A two-helix minibinder against a NUDIX domain protein

The surface this binder covers is made of loops rich in proline and alanine, short stretches of strand, and a small part of a helix. It belongs to a NUDIX domain-containing protein from Streptosporangiales. All structures and outcomes here are predictions from a model, and none has been checked by experiment.

The target sequence: MTREKSMPQLTFAQKAVIVDRDRILLVRKSAADPHNPGLWELPGGRLKTPMEPLAEQITREVLEETGFHVVPDQIIDLWDWQMPVGREIVRVIAVSRLCRVLGDPGKPCRARDDYLDEQAWHPLGLLGGLDVIPSQKPTMQRLPELIPSLSG

The starting binder, 67 residues long: SSDEEEEEELERAFRREIRRLFRKRYKLFEELLKVPRGSEAADRIWDQMDDVDDEIEEARERRRRRR

Predicted structure:
């Protein structure tokens, strides 16, 4: 396989923090996932097309992965990780972005992503016990402090 | 049935093996990030990661043959 240019590769991702009361919505990678099988993560992902507006990218990803329609709100975290792609090291710059569900948070329409095998609402206080994708641990550990007050 | 229970146990074993292998791969990648890019040490770690990738493919192939 011919390598692309020798310039460092950089990508961008948005991860959705979808909150209902004291819980957030997470998805779990299936055993077929090429990188993080069986691990929980925030919905969302890296940009796949360079011209897609950011609000549309995250709402599309959330709908595809969880079956929820959401409205994106403020960015609450900025972080990064590195990952191997072939024998290249790629840097991912990511934001965690609050999202609100349109409609009933108890009734998703559908989820049809072959790389995901489950979704569930997880209490913020119990995230430390989850098998989480290593790249997302930093933002997930900060979420209880970053999410505006849950008491309403 | 006992056939369904056996299949579930085999699937759980597969998931445990896959998670162990990916954890091993991630640990190697963490070590890779600590060495100079393009160095001999980096090449050895890439080779070790390739070996883990081979183990992952072998595990997935065994699972496919069960089905």
């Amino acid at each position: 396989m011919t390598r692309e240019k020798s310039m460092p590769q950089l990508t961008f991702a948005q991860k959705a923090v979808i909150v209902d009361r004291d819980r957030i919505l997470l998805v779990r990678k299936s055993a077929a996932d090429p990188h993080n099988p069986g691990l929980w993560e925030l919905p969302g992902g890296r940009l796949k097309t360079p011209m897609e507006p950011l609000a549309e990218q995250i709402t599309r990803e959330v709908l595809e992965e969880t079956g929820f329609h959401v409205v994106p709100d403020q960015i609450i975290d900025l972080w990064d990780w590195q990952m191997p792609v072939g024998r290249e090291i790629v840097r991912v710059i990511a934001v965690s972005r609050l999202c609100r569900v349109l409609g009933d948070p108890g009734k998703p329409c559908r989820a049809r992503d072959d790389y995901l095998d489950e979704q569930a609402w997880h209490p913020l206080g119990l995230l430390g016990g989850l098998d989480v994708i290593p790249s997302q641990k930093p933002t997930m550990q900060r979420l209880p402090e970053l999410i505006p007050s849950l008491s309403g | 049935s006992s056939d369904e229970e056996e299949e579930e146990e085999l699937e759980r074993a597969f998931r445990r093996e896959i998670r162990r292998l990916f954890r091993k791969r991630y640990k190697l990648f963490e070590e890779l990030l600590k060495v100079p890019r393009g160095s001999e040490a980096a090449d050895r770690i890439w080779d070790q990661m390739d070996d883990v990738d081979d183990e992952i493919e072998e595990a997935r192939e065994r699972r496919r043959r069960r089905r």

Every mutation is made in the binder, and each mutant is compared with the template, meaning the best design so far.

We begin with arginine 15 to alanine. Arg15, in the first helix, rests against target Ala31. Applied to the template, the mutation is predicted to be binding-neutral. Alanine only grazes Ala31, so the long side chain seems to add little. The template stays.

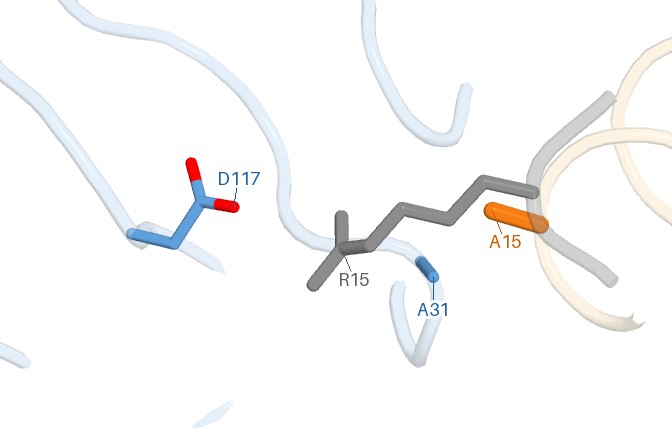
Arginine 15 to alanine near target Ala31 and Asp117, with the old side chain gray, the new one orange and target residues blue. The close-ups each come from a single predicted structure, whose polar contacts are dashed; the text counts only contacts that most of the models share.

Next come tyrosine 26 to proline and aspartate 47 to glutamate. Tyr26, in the first helix, lies on target Pro134; Asp47, in the second, forms a salt bridge with target Arg87. The pair leaves the predicted hold much looser. Glu47 keeps the bridge, but Pro26 has no stable contact, and binder Ile18 and Arg60 lose theirs. Proline, which disrupts helices, is the likelier cause, though it is not tested alone.

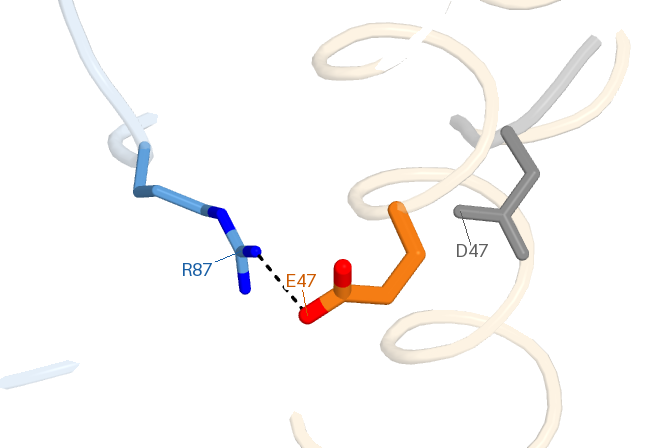
Aspartate 47 to glutamate beside target Arg87.

Now take glutamine in place of phenylalanine 29, whose ring projects from the first helix onto target Gln82, Met83, Pro84 and Ile89. The variant is predicted to bind far worse. It has no reliable placement on the target, probably because a polar amide is a poor substitute for a ring on this largely nonpolar patch.

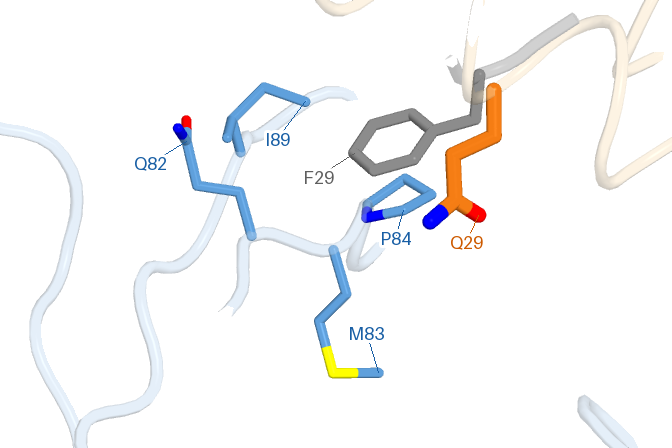
Phenylalanine 29 to glutamine among target Gln82, Met83, Pro84 and Ile89.

Two second-helix mutations follow, tryptophan 46 to tyrosine and arginine 60 to tyrosine. Trp46 covers target Pro84, Arg87 and Ile89, while Arg60 hydrogen-bonds to the backbone of target Ala31 and Asp33. Against the template, they are predicted to make a much poorer binder. The binding arrangement becomes uncertain. A smaller ring at 46 and the loss of arginine's hydrogen bonding could each contribute.

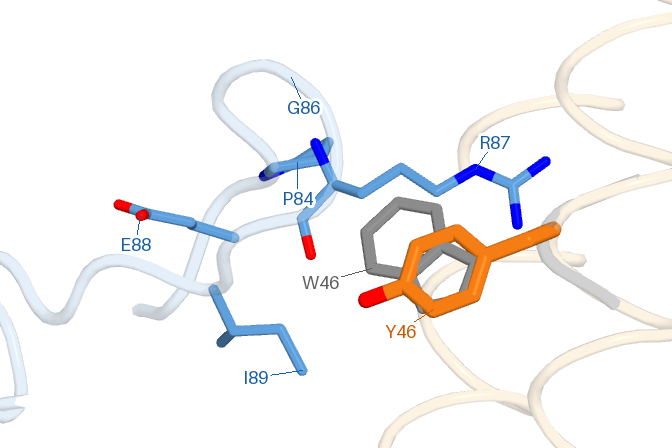
Tryptophan 46 to tyrosine, laid onto the earlier pose, near target Pro84, Arg87 and Ile89.

Consider arginine 15 to glutamate with phenylalanine 29 to glycine, at the positions facing target Ala31 and the patch around target Pro84. Applied together, they strongly disfavor predicted binding, and no convincing complex emerges. Glycine removes the whole ring and destabilizes helices, which could suffice, although the charge reversal may matter too.

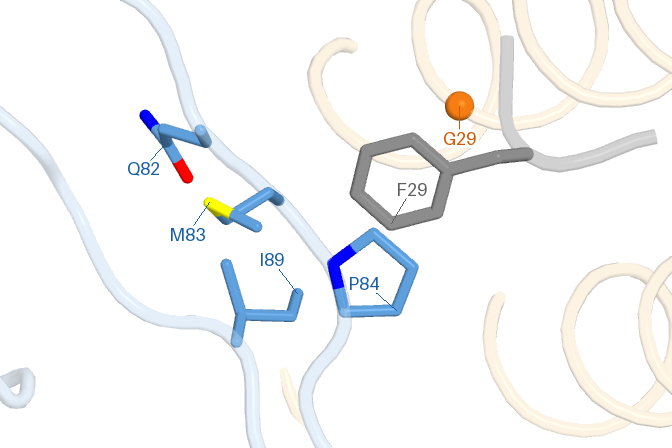
Phenylalanine 29 to glycine opposite target Gln82, Met83, Pro84 and Ile89.

Tyrosine 26 to arginine changes the residue lying on target Pro134. It leaves the modelled hold about as it was. Arg26 still meets the proline, presumably with the hydrocarbon part of its side chain, while binder Arg60 loses its bond to target Ala31. An aromatic ring appears optional here, and the template is unchanged.

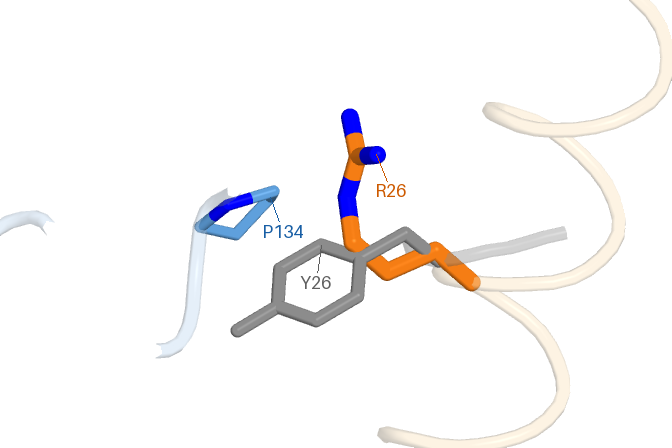
Tyrosine 26 to arginine at target Pro134.

The next mutant combines arginine 25 to glutamine with methionine 49 to isoleucine. From the first helix Arg25 brushes target Pro84, and from the second Met49 packs against it. This variant is expected to bind far worse. Neither new residue keeps a lasting contact, and binder Arg60 lets go of target Ala31, although binder Arg23 gains a salt bridge to target Asp131. The shorter side chains may simply fail to reach Pro84.

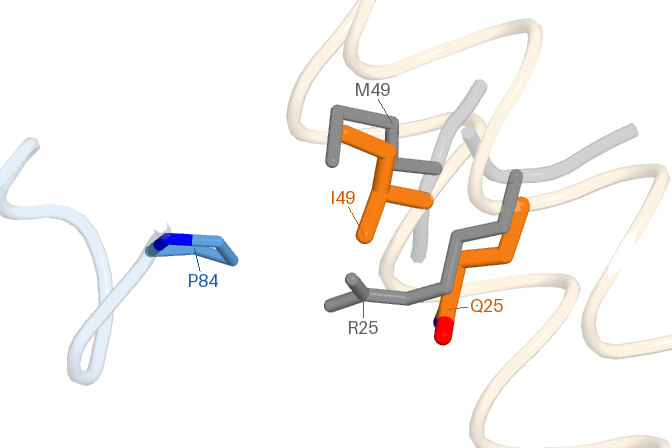
Methionine 49 to isoleucine and arginine 25 to glutamine around target Pro84.

Phenylalanine 29 to methionine puts a flexible nonpolar chain where the ring meets target Gln82, Met83, Pro84 and Ile89. It is predicted to leave a much poorer binder, with no dependable docking position. Since both glutamine and methionine fall short, we infer that the patch needs the ring's size and flat shape as well as its nonpolar character.

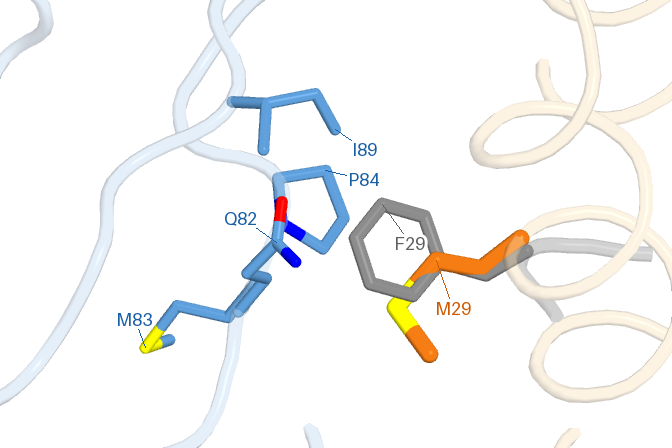
Phenylalanine 29 to methionine facing target Gln82, Met83, Pro84 and Ile89.

Phenylalanine 14 to leucine alters a first-helix residue that only skims target Ala31. The mutation is computed to be binding-neutral. Leu14 makes no persistent contact, and binder Ile18 slips off target Pro37, suggesting that this end of the helix contributes little so far. We keep the template.

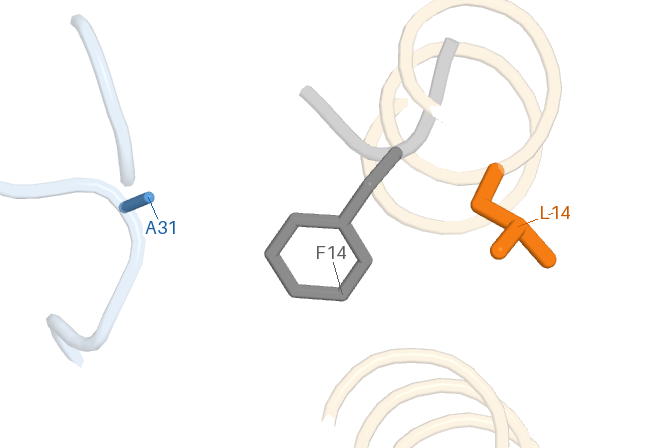
Phenylalanine 14 to leucine near target Ala31.

One turn along is isoleucine 18 to proline, where the isoleucine sits on target Pro37. This leaves the predicted hold looser. Pro18 just brushes target Ala31, while binder Leu33 and Arg60 lose contacts with target Gln82 and Ala31. Such distant losses would fit a distorted helix.

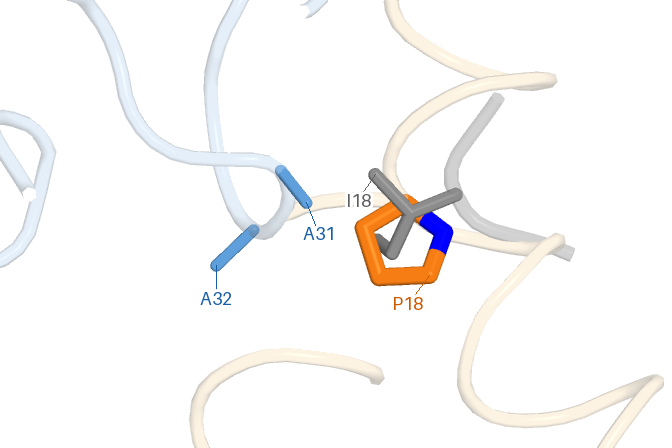
Isoleucine 18 to proline near target Ala31 and Ala32, with the old binder laid onto the new pose.

Now pair phenylalanine 22 to methionine with arginine 37 to tyrosine. Phe22, in the first helix, spans target Pro34, His35 and Pro37; Arg37, in the connecting loop, lightly touches target Ile89. The variant is modelled to bind worse. Met22 keeps only His35, Tyr37 has no settled partner, and binder Tyr26 leaves target Pro134. Binder Trp46 and Arg60 gain packing on target Glu88 and Pro34, apparently without compensating. We cannot tell which mutation is responsible.

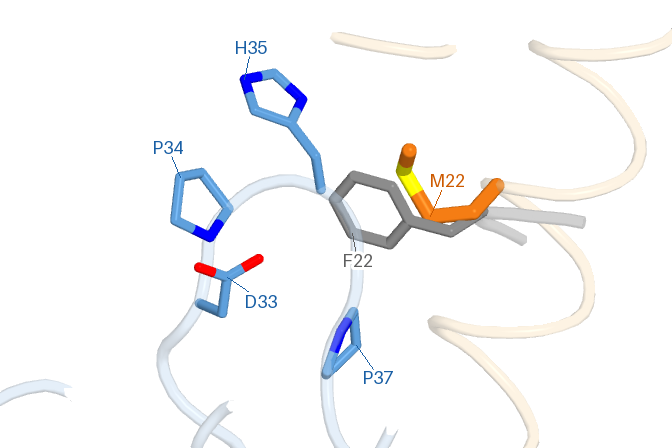
Phenylalanine 22 to methionine by target Pro34, His35 and Pro37.

Phenylalanine 29 to lysine and arginine 37 to aspartate both change residues touching target Ile89. Against the template, they are predicted to give a far poorer binder. The model cannot place it with confidence. Putting a charge on the ring's nonpolar patch is a plausible cause, though Asp37 may share in the effect.

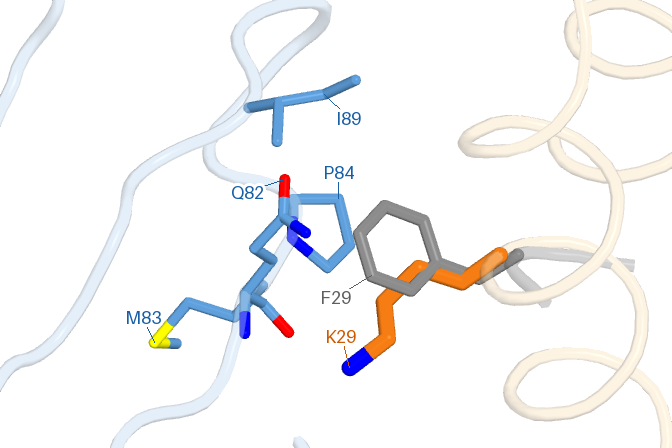
Phenylalanine 29 to lysine, laid onto the earlier pose, near target Gln82, Met83, Pro84 and Ile89.

Isoleucine 18 to methionine returns to the residue on target Pro37. Applied to the template, it favors binding in the prediction. Met18 reaches both Ala32 and Pro37 of the target, and binder Phe14, Arg19 and Phe22 gain contacts along the same loop. Phe22 gives up target Pro34, and binder Arg60 its bonds to target Ala31 and Asp33. A longer, unbranched side chain probably fits the loop better. This mutant becomes the template.

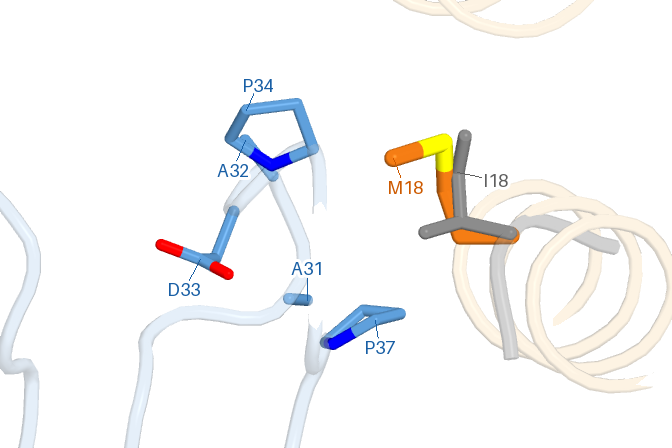
Isoleucine 18 to methionine along the target loop from Ala31 to Pro37.

Next are leucine 32 to isoleucine and aspartate 47 to asparagine. Leu32, in the first helix, leans on target Ile89, and Asp47 pairs with target Arg87. Together they leave the computed hold looser. Ile32 loses its contact, Asn47 offers only a hydrogen bond, and binder Arg37 and Arg60 also lose interactions. Both the altered shape and the missing charge could matter.

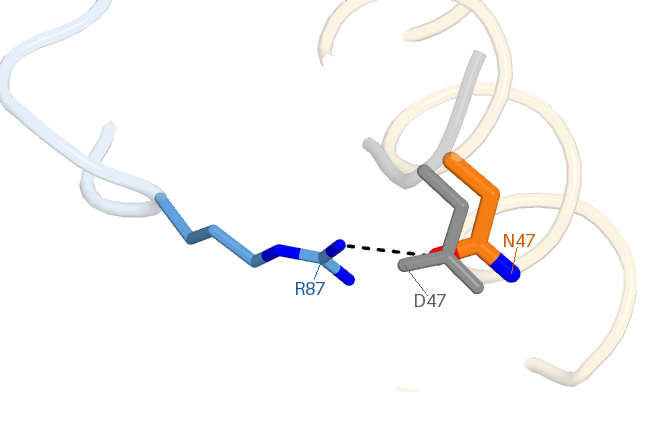
Aspartate 47 to asparagine beside target Arg87.

Tyrosine 26 to arginine, at target Pro134, is now made with Met18 present. The variant is predicted to bind worse. Arg26 keeps the proline contact and binder Phe22 regains target Pro34, but binder Phe14 leaves target Ala31 and Ala32, and Met18 leaves Ala32. A previously neutral mutation may thus cost something once there is new packing to disturb.

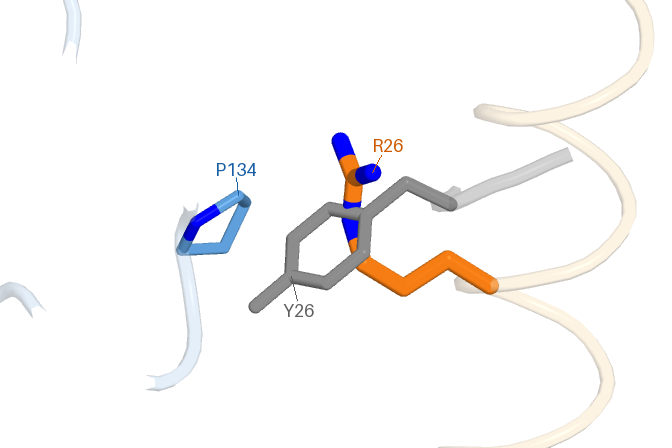
Tyrosine 26 to arginine against target Pro134.

Take phenylalanine 22 to tyrosine with phenylalanine 29 to alanine. Phe22 now touches target His35, Asn36, Pro37, Leu39 and Pro134, while Phe29 covers the patch around target Pro84. The pair is predicted to leave a much poorer binder, without a trustworthy bound structure. That matches every other replacement of Phe29, so we learn little about Tyr22.

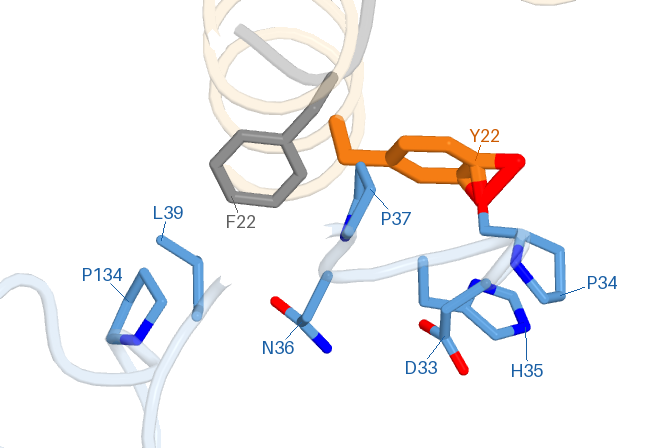
Phenylalanine 22 to tyrosine near target His35, Asn36, Pro37, Leu39 and Pro134.

Aspartate 47 to glycine acts on a salt-bridge partner of target Arg87. Applied to the template, it strongly disfavors modelled binding. Gly47 makes no regular contact, and binder Ile56 comes away from target Pro34. The lost charge and a more flexible second helix probably both count.

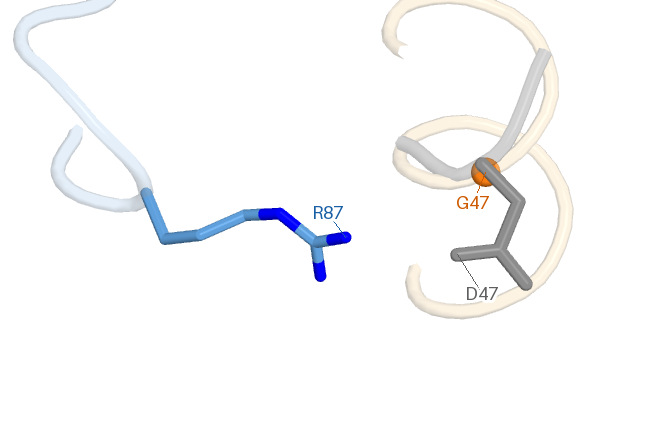
Aspartate 47 to glycine opposite target Arg87.

Now combine phenylalanine 22 to serine with tyrosine 26 to arginine. Phe22 lies across the target's His35 loop, and both rings touch target Pro134. The pair leaves the predicted hold tighter. Ser22 touches only target Pro37, Arg26 stays on Pro134, and binder Arg25 gains target His35, while binder Arg60 leaves target Pro34. Arg26 alone is unfavorable on this template, so serine helps in its company, perhaps by making room for the arginines; serine alone is untested. Both mutations enter the template.

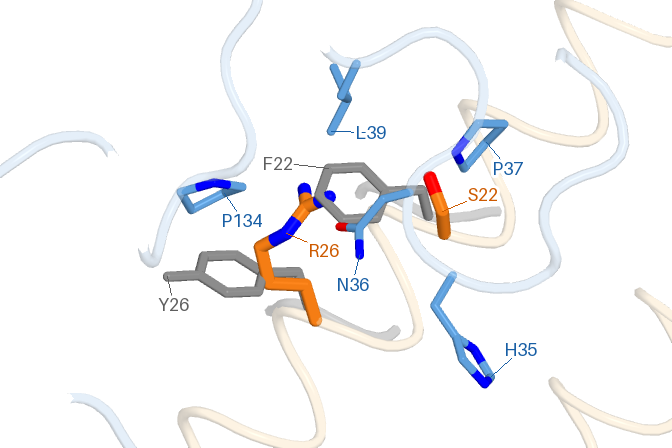
Phenylalanine 22 to serine and tyrosine 26 to arginine near target His35, Pro37 and Pro134.

Aspartate 43 to glutamate comes with arginine 67 to glutamine. Asp43, in the second helix, hardly reaches target Arg87, and Arg67, at the tail, has no fixed contact. The variant is expected to bind about as well. Gln67 remains free, while Glu43 forms a salt bridge to Arg87, perhaps redundant because binder Asp47 and Asp50 already pair with it. Neither mutation is kept.

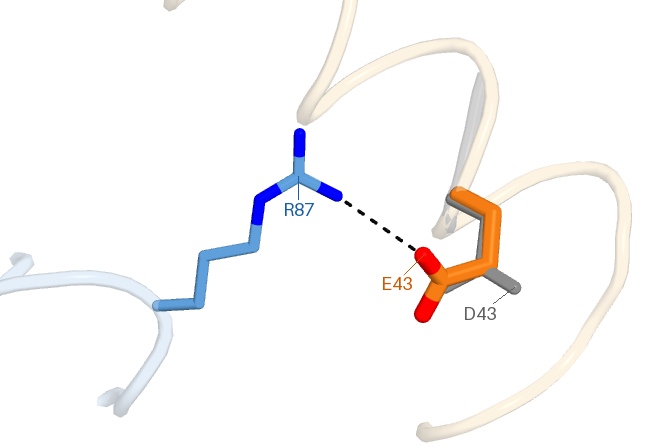
Aspartate 43 to glutamate beside target Arg87.

The best design overall carries isoleucine 18 to methionine, phenylalanine 22 to serine and tyrosine 26 to arginine. It is predicted to bind far better than the starting design, with a confidently modelled interface.

Its sequence: SSDEEEEEELERAFRREMRRLSRKRRKLFEELLKVPRGSEAADRIWDQMDDVDDEIEEARERRRRRR

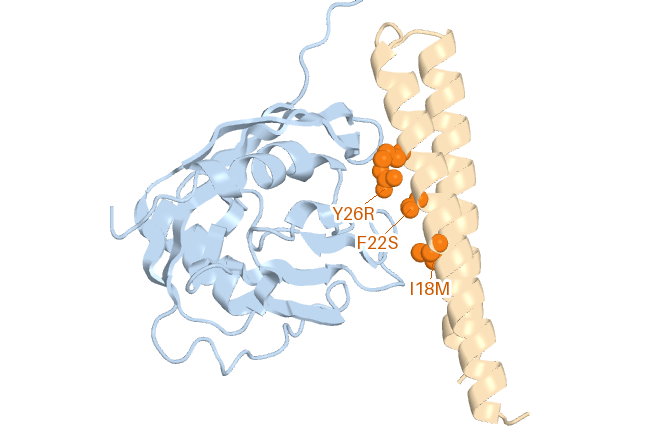
The final complex, with the target pale blue, the binder pale orange and the side chains that differ from the start as orange spheres.

What does this target want? The predictions most clearly favor phenylalanine at binder position 29, on target Gln82, Met83, Pro84 and Ile89. Nonpolar Leu32, Leu33, Trp46 and Met49 of the binder surround it, although the evidence for them comes only from contacts or paired mutations. Target Arg87 favors acidic partners, supplied by binder Asp47 and Asp50, and a further one brings no evident gain.

Along the target loop from Ala31 to Pro37, the predictions favor a long, flexible nonpolar side chain at binder position 18, and a small serine at 22 together with arginine at 26, which rests on target Pro134. Binder positions 14 and 15 tolerate smaller residues, at least in the starting design. The predictions argue against replacing Phe29, removing the charge at 47, installing Arg26 alone once Met18 is present, and placing proline or glycine in the contacting helices.